Substitutions in a minibinder against a DUF2922 domain-containing protein

The target was a DUF2922 domain-containing protein from a Syntrophomonadaceae bacterium, and the sequence used may be a single domain of it. The site combined strand and helix surfaces with neighboring loops, and the binder was a 93-residue minibinder. Every structure and binding outcome described here was computed, and none was measured.

Target sequence: MARVLEMRFKNASGSTVNLRLSEVKDPFTESEVSALMDHIMGRNIFSSSGGDYIAKDSARIITTETTNLDLI

Starting binder sequence: SYYEKDSFKTRKTLEQFIKFLNEKYGINLTDIKEDEDDDYFYAWSEGILDGKPFILLYEEPFYGEPPDSFIRSYDEKAVDKLQAYSIYFVMDQ

On the target, the site included strand residues M7 and N18 to S22, helix residues L36, H39, I40 and R43, and a loop running from N44 through S49, with D52 nearby. In the starting model, the binder's first strand and the loop after it lay along that target loop, while its second helix covered the target's strand and helix residues. Each trial was compared with the parent sequence, meaning the best design up to that point. Substitutions always refer to the binder.

In trial 1, when T13P/K81I was introduced, the predicted complex was much weaker. T13, in the binder's first helix, had only grazed target I45, and proline rested against it more fully. Position 81, in the second helix, stayed at the fringe of target S22. Elsewhere, binder K9 lost its hydrogen bond to the backbone of target N44, and binder I87 lost contact with target L19. Proline lacks the amide hydrogen that helices rely on and may have disturbed the fold, but the two substitutions were not tested separately.

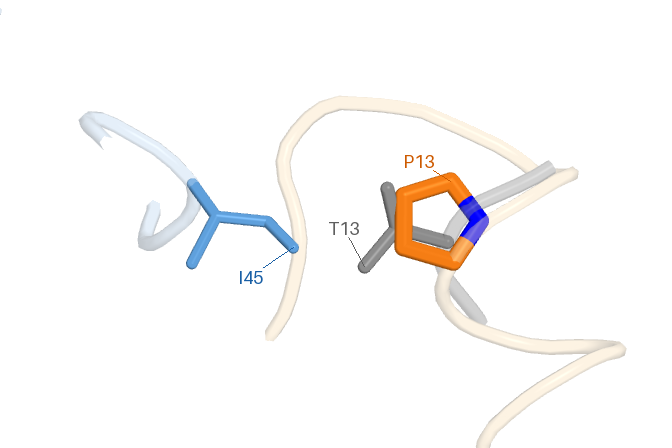
T13P beside target I45, with the old side chain in gray, the new one in orange and the target's residues in blue. In every panel, a dashed line is a polar contact in that particular model; only those that persist from model to model count as bonds in the text.

In trial 2, introducing K9R gave far looser predicted binding. From its binder loop, K9 had lain against target N44, I45, F46 and S47, hydrogen bonded to N44, paired its backbone with that of I45 and formed a salt bridge with D52. With arginine, the binder could not be placed reliably. Since the positive charge was preserved, the broader guanidinium group probably did not fit where the slender lysine had.

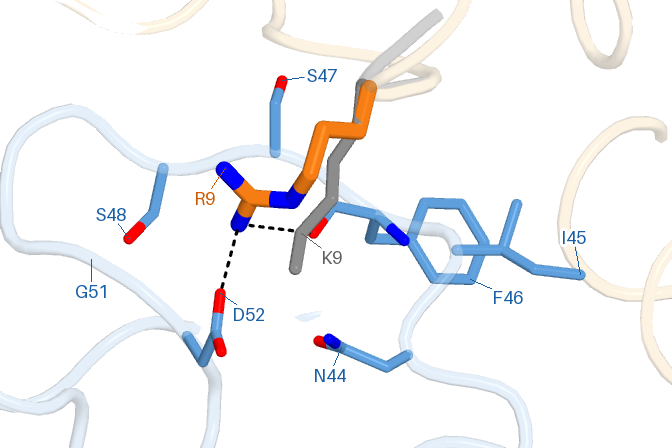
K9R with target N44 to S48, G51 and D52.

In trial 3, when V90Q was applied, the modelled association weakened sharply. V90, in the binder's second helix, had nestled against target R43, I45 and F46, with its backbone hydrogen bonded to target H39. The variant yielded no trustworthy arrangement of the complex. A longer, polar side chain was presumably a poor match for a largely greasy spot that suited compact valine.

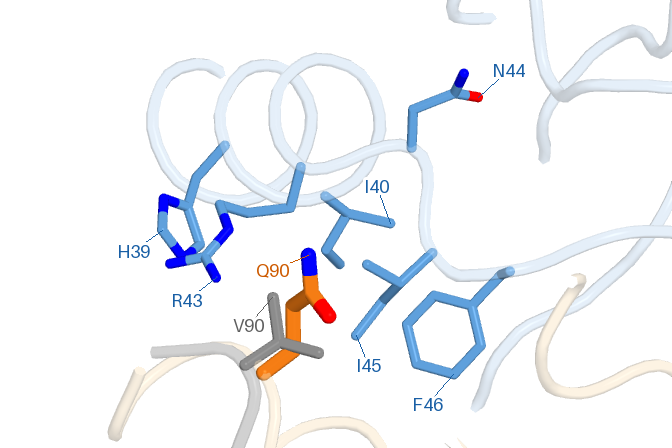
V90Q with target H39, I40 and R43 to F46.

In trial 4, the binder took on S7N, and the result was essentially no change in predicted binding. Serine and asparagine at this first-strand position made the same hydrogen bonds to target S47, all through the binder's backbone. That would explain why the side chain mattered little. The starting sequence remained the parent.

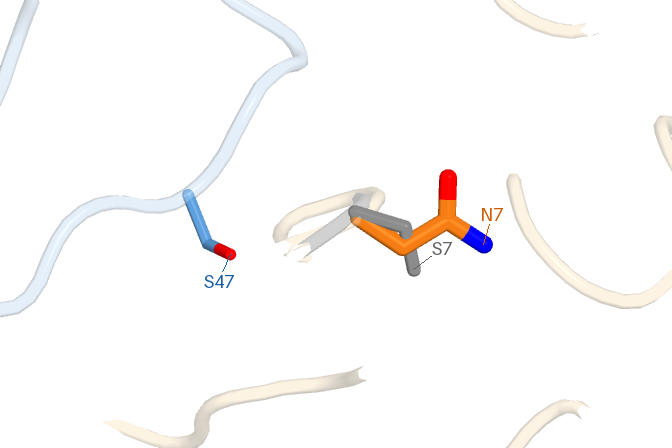
S7N next to target S47.

In trial 5, carrying Y88F, the binder was predicted to attach less firmly. Both rings lay against target L21 from the second helix, and the variant even gained a hydrogen bond from the backbone of binder Q93 to target R43. The contacts therefore did not explain the loss. Only the hydroxyl had been removed, which hinted that a polar tip was useful here, although tyrosine had shown no hydrogen bond to the target.

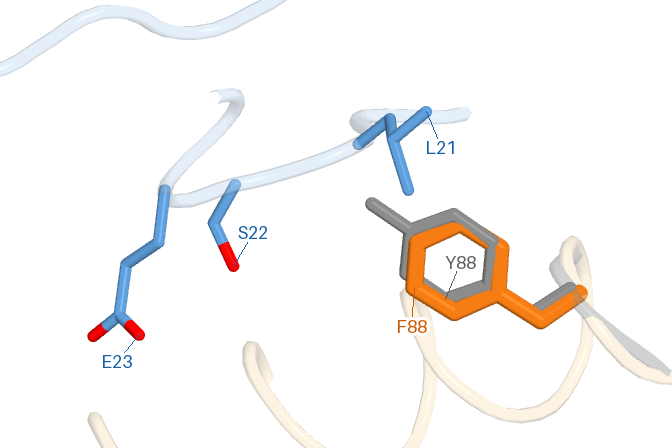
Y88F with target L21, S22 and E23.

In trial 6, computed binding after K81D/I87V was weaker. Aspartate at 81 only brushed target S22, as lysine had. I87, in the second helix, had reached target M7, L19 and L21, whereas the shorter valine kept the leucines and no longer reached M7. Poorer filling of this hydrophobic patch was a plausible cause, though the charge reversal at 81 could also have contributed.

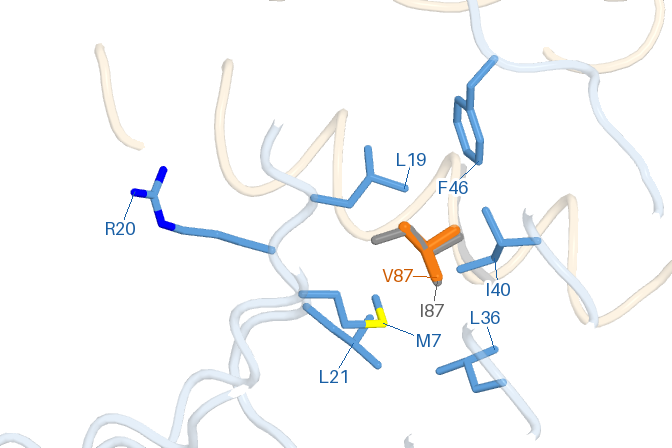
I87V among target M7, L19, R20, L21, L36, I40 and F46.

In trial 7, when T13V/A84S was introduced, the modelled complex was far weaker. In the parent sequence, T13 had been marginally in touch with target I45, and A84, in the second helix, had sat against target L21. No dependable binding geometry emerged for the variant. Serine may have been too polar beside the leucine, or valine may have unsettled the first helix, and this pair could not distinguish the two.

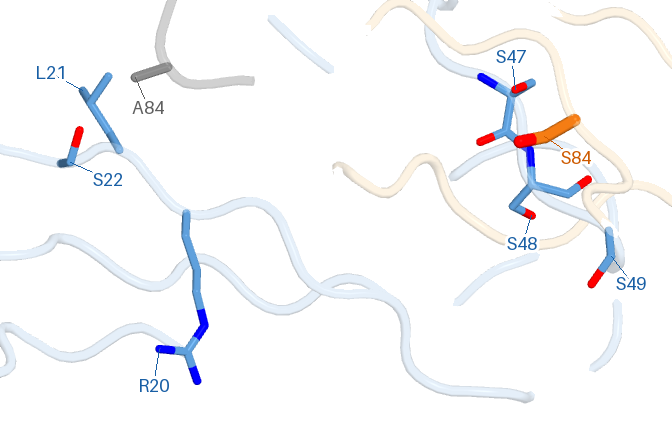
A84S, with the variant laid onto the earlier design's pose, near target R20 to S22 and S47 to S49.

In trial 8, introducing D6E left predicted binding about steady. D6, in the binder's first strand, had skimmed target S47, S48 and S49. The longer glutamate settled against S48 and hydrogen bonded to the backbone of S49, but binder S7 lost a backbone hydrogen bond to target S47. The gain and loss may have cancelled, and the substitution was not kept.

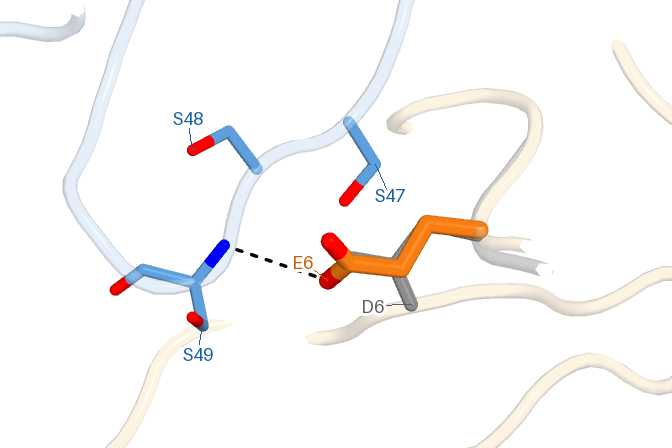
D6E alongside target S47, S48 and S49.

In trial 9, when Q83G was applied, the predicted hold on the target weakened greatly. Q83, in the second helix, had lain across target L19 and hydrogen bonded to the backbone of target R20. Glycine made no lasting contact. Losing a side chain that served both the nonpolar surface and the backbone of the target strand was the likely cause, perhaps compounded by glycine's tendency to loosen helices.

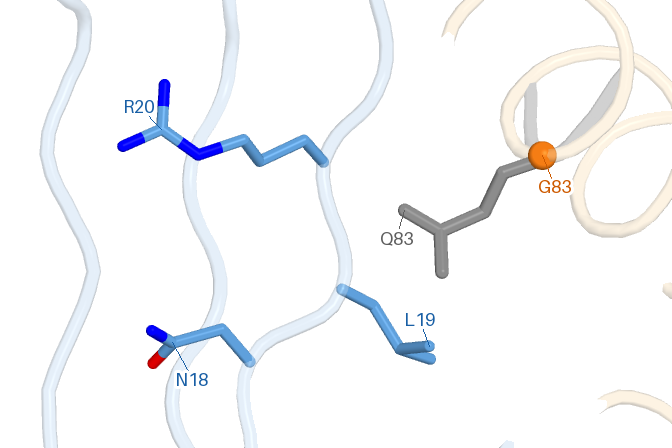
Q83G with target N18, L19 and R20.

In trial 10, the binder took on I87Q, and the result was a large loss of predicted binding. Isoleucine had covered target M7, L19 and L21, while with glutamine the binder's position became uncertain. An amide is costly to bury among nonpolar side chains without hydrogen-bond partners. Together with the milder loss in the valine-containing variant, this suggested that position 87 needed hydrophobic character and probably isoleucine's size too.

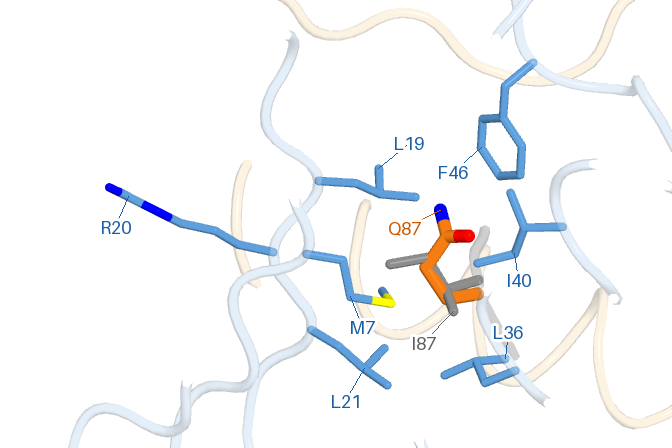
I87Q among target M7, L19, R20, L21, L36, I40 and F46.

In trial 11, carrying F89L/V90E, the binder was expected to attach much less firmly. F89, in the second helix, had been lightly in touch with target I45, and leucine kept no consistent contact. E90 formed a salt bridge with target R43, but gave up valine's hydrophobic contacts and the backbone hydrogen bond to target H39. The binder shifted on the target, with its F8 leaving target F46 and its K9 losing both close contact with target N44 and the hydrogen bond to that residue's backbone. The salt bridge evidently did not compensate. This agreed with V90Q in pointing to a nonpolar residue at 90, although F89L may have shared the blame.

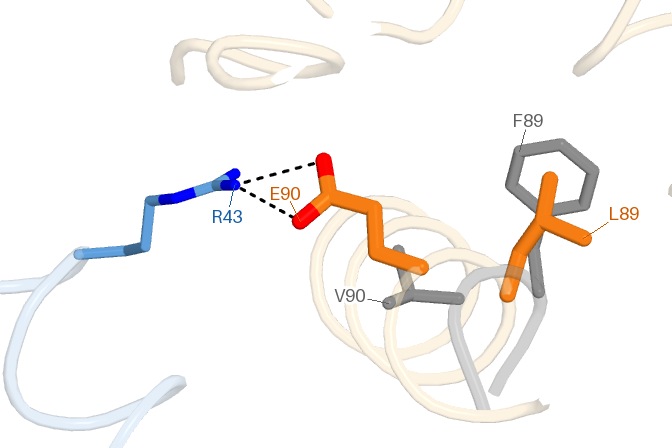
V90E and F89L, with the old binder laid onto the new pose, near target R43.

In trial 12, predicted binding after Y88S was much weaker. Serine scarcely reached target L21, which the tyrosine ring had covered, and binder K9 again lost its hydrogen bond to the backbone of target N44. The drop was larger than with phenylalanine, suggesting that reach to L21 came first and that a hydroxyl on a short side chain could not replace it.

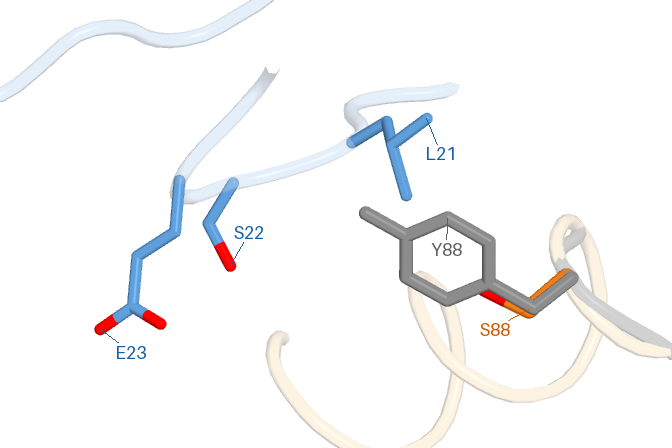
Y88S with target L21, S22 and E23.

In trial 13, when Q83D was introduced, the computed complex was far weaker. Glutamine's contact with target L19 and hydrogen bond to the backbone of target R20 gave way to a model with no credible placement of the binder. Aspartate is shorter, charged and normally unable to donate a hydrogen bond. As with glycine, it probably could not do both of glutamine's jobs.

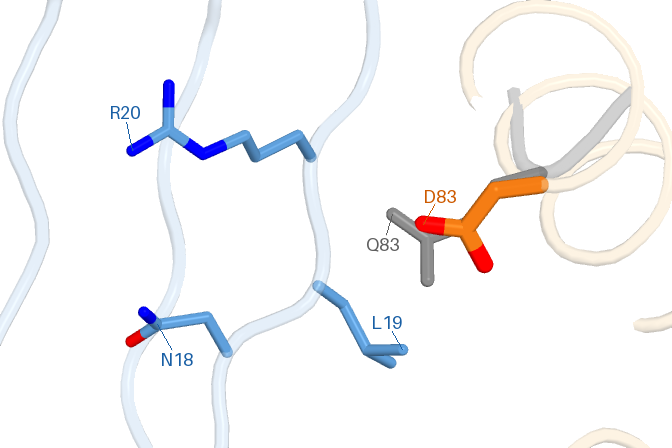
Q83D with target N18, L19 and R20.

In trial 14, introducing D6R gave tighter predicted binding. Where aspartate had only skirted target S47 to S49, arginine lay against both S48 and S49. No salt bridge appeared, so the benefit may have come from a long side chain covering more of the loop than aspartate or glutamate did, though an effect of charge could not be excluded. The D6R variant became the parent sequence.

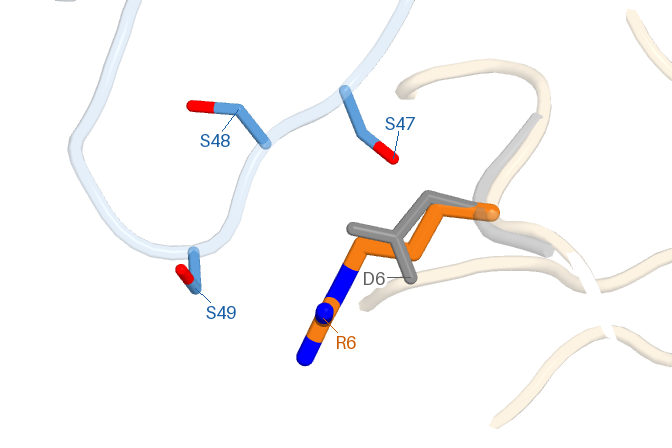
D6R alongside target S47, S48 and S49.

In trial 15, when R6Q was applied to the new parent sequence, the modelled association weakened markedly. Glutamine stayed against target S48 but exchanged arginine's broader contact with S49 for a hydrogen bond to its backbone, the same pattern glutamate had shown. That bond seemed a poor substitute for arginine's length or charge, although so small a change in contacts did not fully explain so large a drop. R6 was retained.

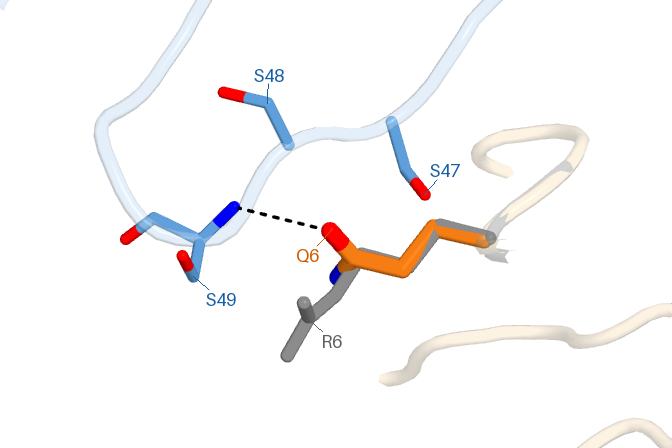
R6Q alongside target S47, S48 and S49.

In trial 16, the binder took on F8L/A84S, and the result was a large loss of predicted binding. Leucine at 8, in the first strand, still contacted target I45 and F46, as phenylalanine had. S84 stayed against target L21 and added hydrogen bonds to the side chain and backbone of target S22. The backbone of binder Q93 also gained a bond to target R43, while binder K9 lost its bond to the backbone of target N44. The added polar contacts thus did not mean a better design. Both variants containing A84S had fared badly, but it was never tested alone, and the smaller residue at 8 could equally have been responsible here.

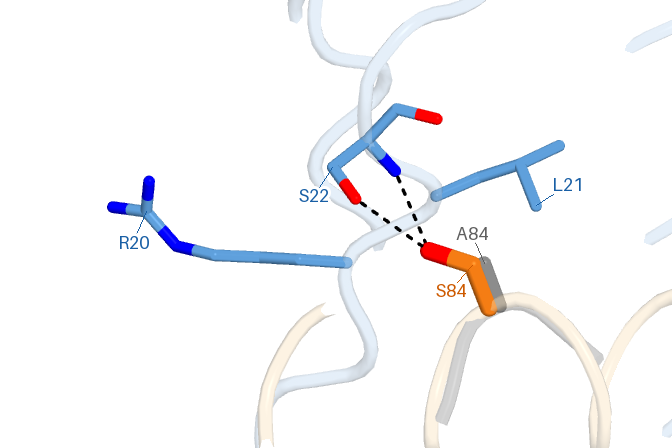
A84S with target R20, L21 and S22.

In trial 17, carrying S7L/Y88R, the binder was predicted to attach more firmly. L7 kept the backbone pairing with target S47, though it lost serine's other hydrogen bond to that residue. R88 preserved the contact with target L21 and added hydrogen bonds to the backbones of target S22 and E23. Binder I87 also came against target R20, and binder Q93 hydrogen bonded to target R43. Arginine offers a long aliphatic stem ending in hydrogen-bond donors, which fitted the earlier suggestion that position 88 needed both reach and a polar tip. Neither substitution was tested alone, however, so the gain belonged to the pair, and both were carried forward.

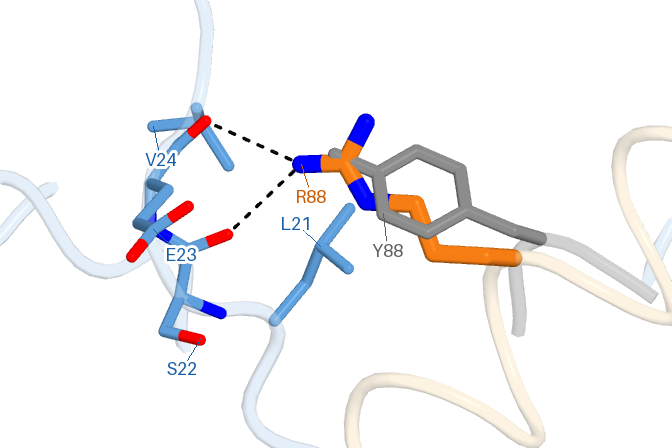
Y88R with target L21, S22, E23 and V24.

The best design overall was D6R/S7L/Y88R. It was predicted to bind far better than the starting binder, and its interface was modelled with confidence. In that model, binder T13 and F89 also rested against target I45, and binder V90 extended its contacts to target I40.

Final binder sequence: SYYEKRLFKTRKTLEQFIKFLNEKYGINLTDIKEDEDDDYFYAWSEGILDGKPFILLYEEPFYGEPPDSFIRSYDEKAVDKLQAYSIRFVMDQ

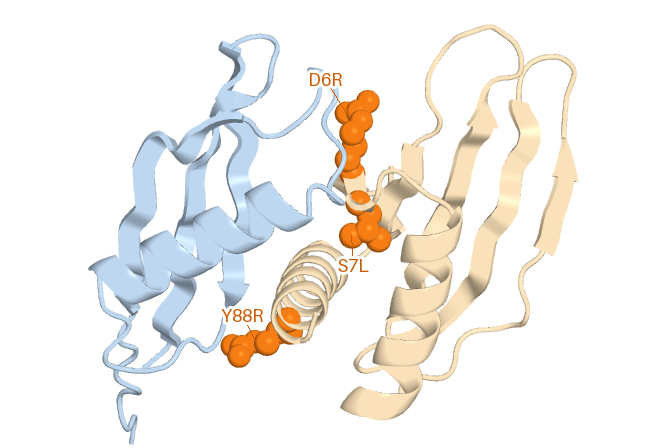
The whole final complex, with the target in pale blue, the binder in pale orange and the side chains that differ from the start as orange spheres.

Along the target's N44 to S49 loop, the predictions favored lysine at binder position 9, reaching target N44 and D52, and arginine at 6, covering target S48 and S49. Position 7 worked through its backbone and appeared tolerant of different side chains. The best design also kept F8 against target I45 and F46.

On the binder's second helix, the predictions favored glutamine at 83 for target L19 and the R20 backbone, isoleucine at 87 for target M7, L19 and L21, and compact, nonpolar valine at 90 for target I45 and F46. Position 88 did best with a long side chain that covered target L21 and ended in a polar group, as arginine did in combination with L7. Alanine at 84 was the safer choice, on evidence from paired substitutions only.

The predictions argued against polar residues at 87 or 90, short ones at 83 or 88, glutamine in place of R6, and even the conservative arginine at 9. Every variant seen to lose the hydrogen bond from binder K9 to the target N44 backbone fared much worse, and a new hydrogen bond or salt bridge did not make up for lost hydrophobic contact.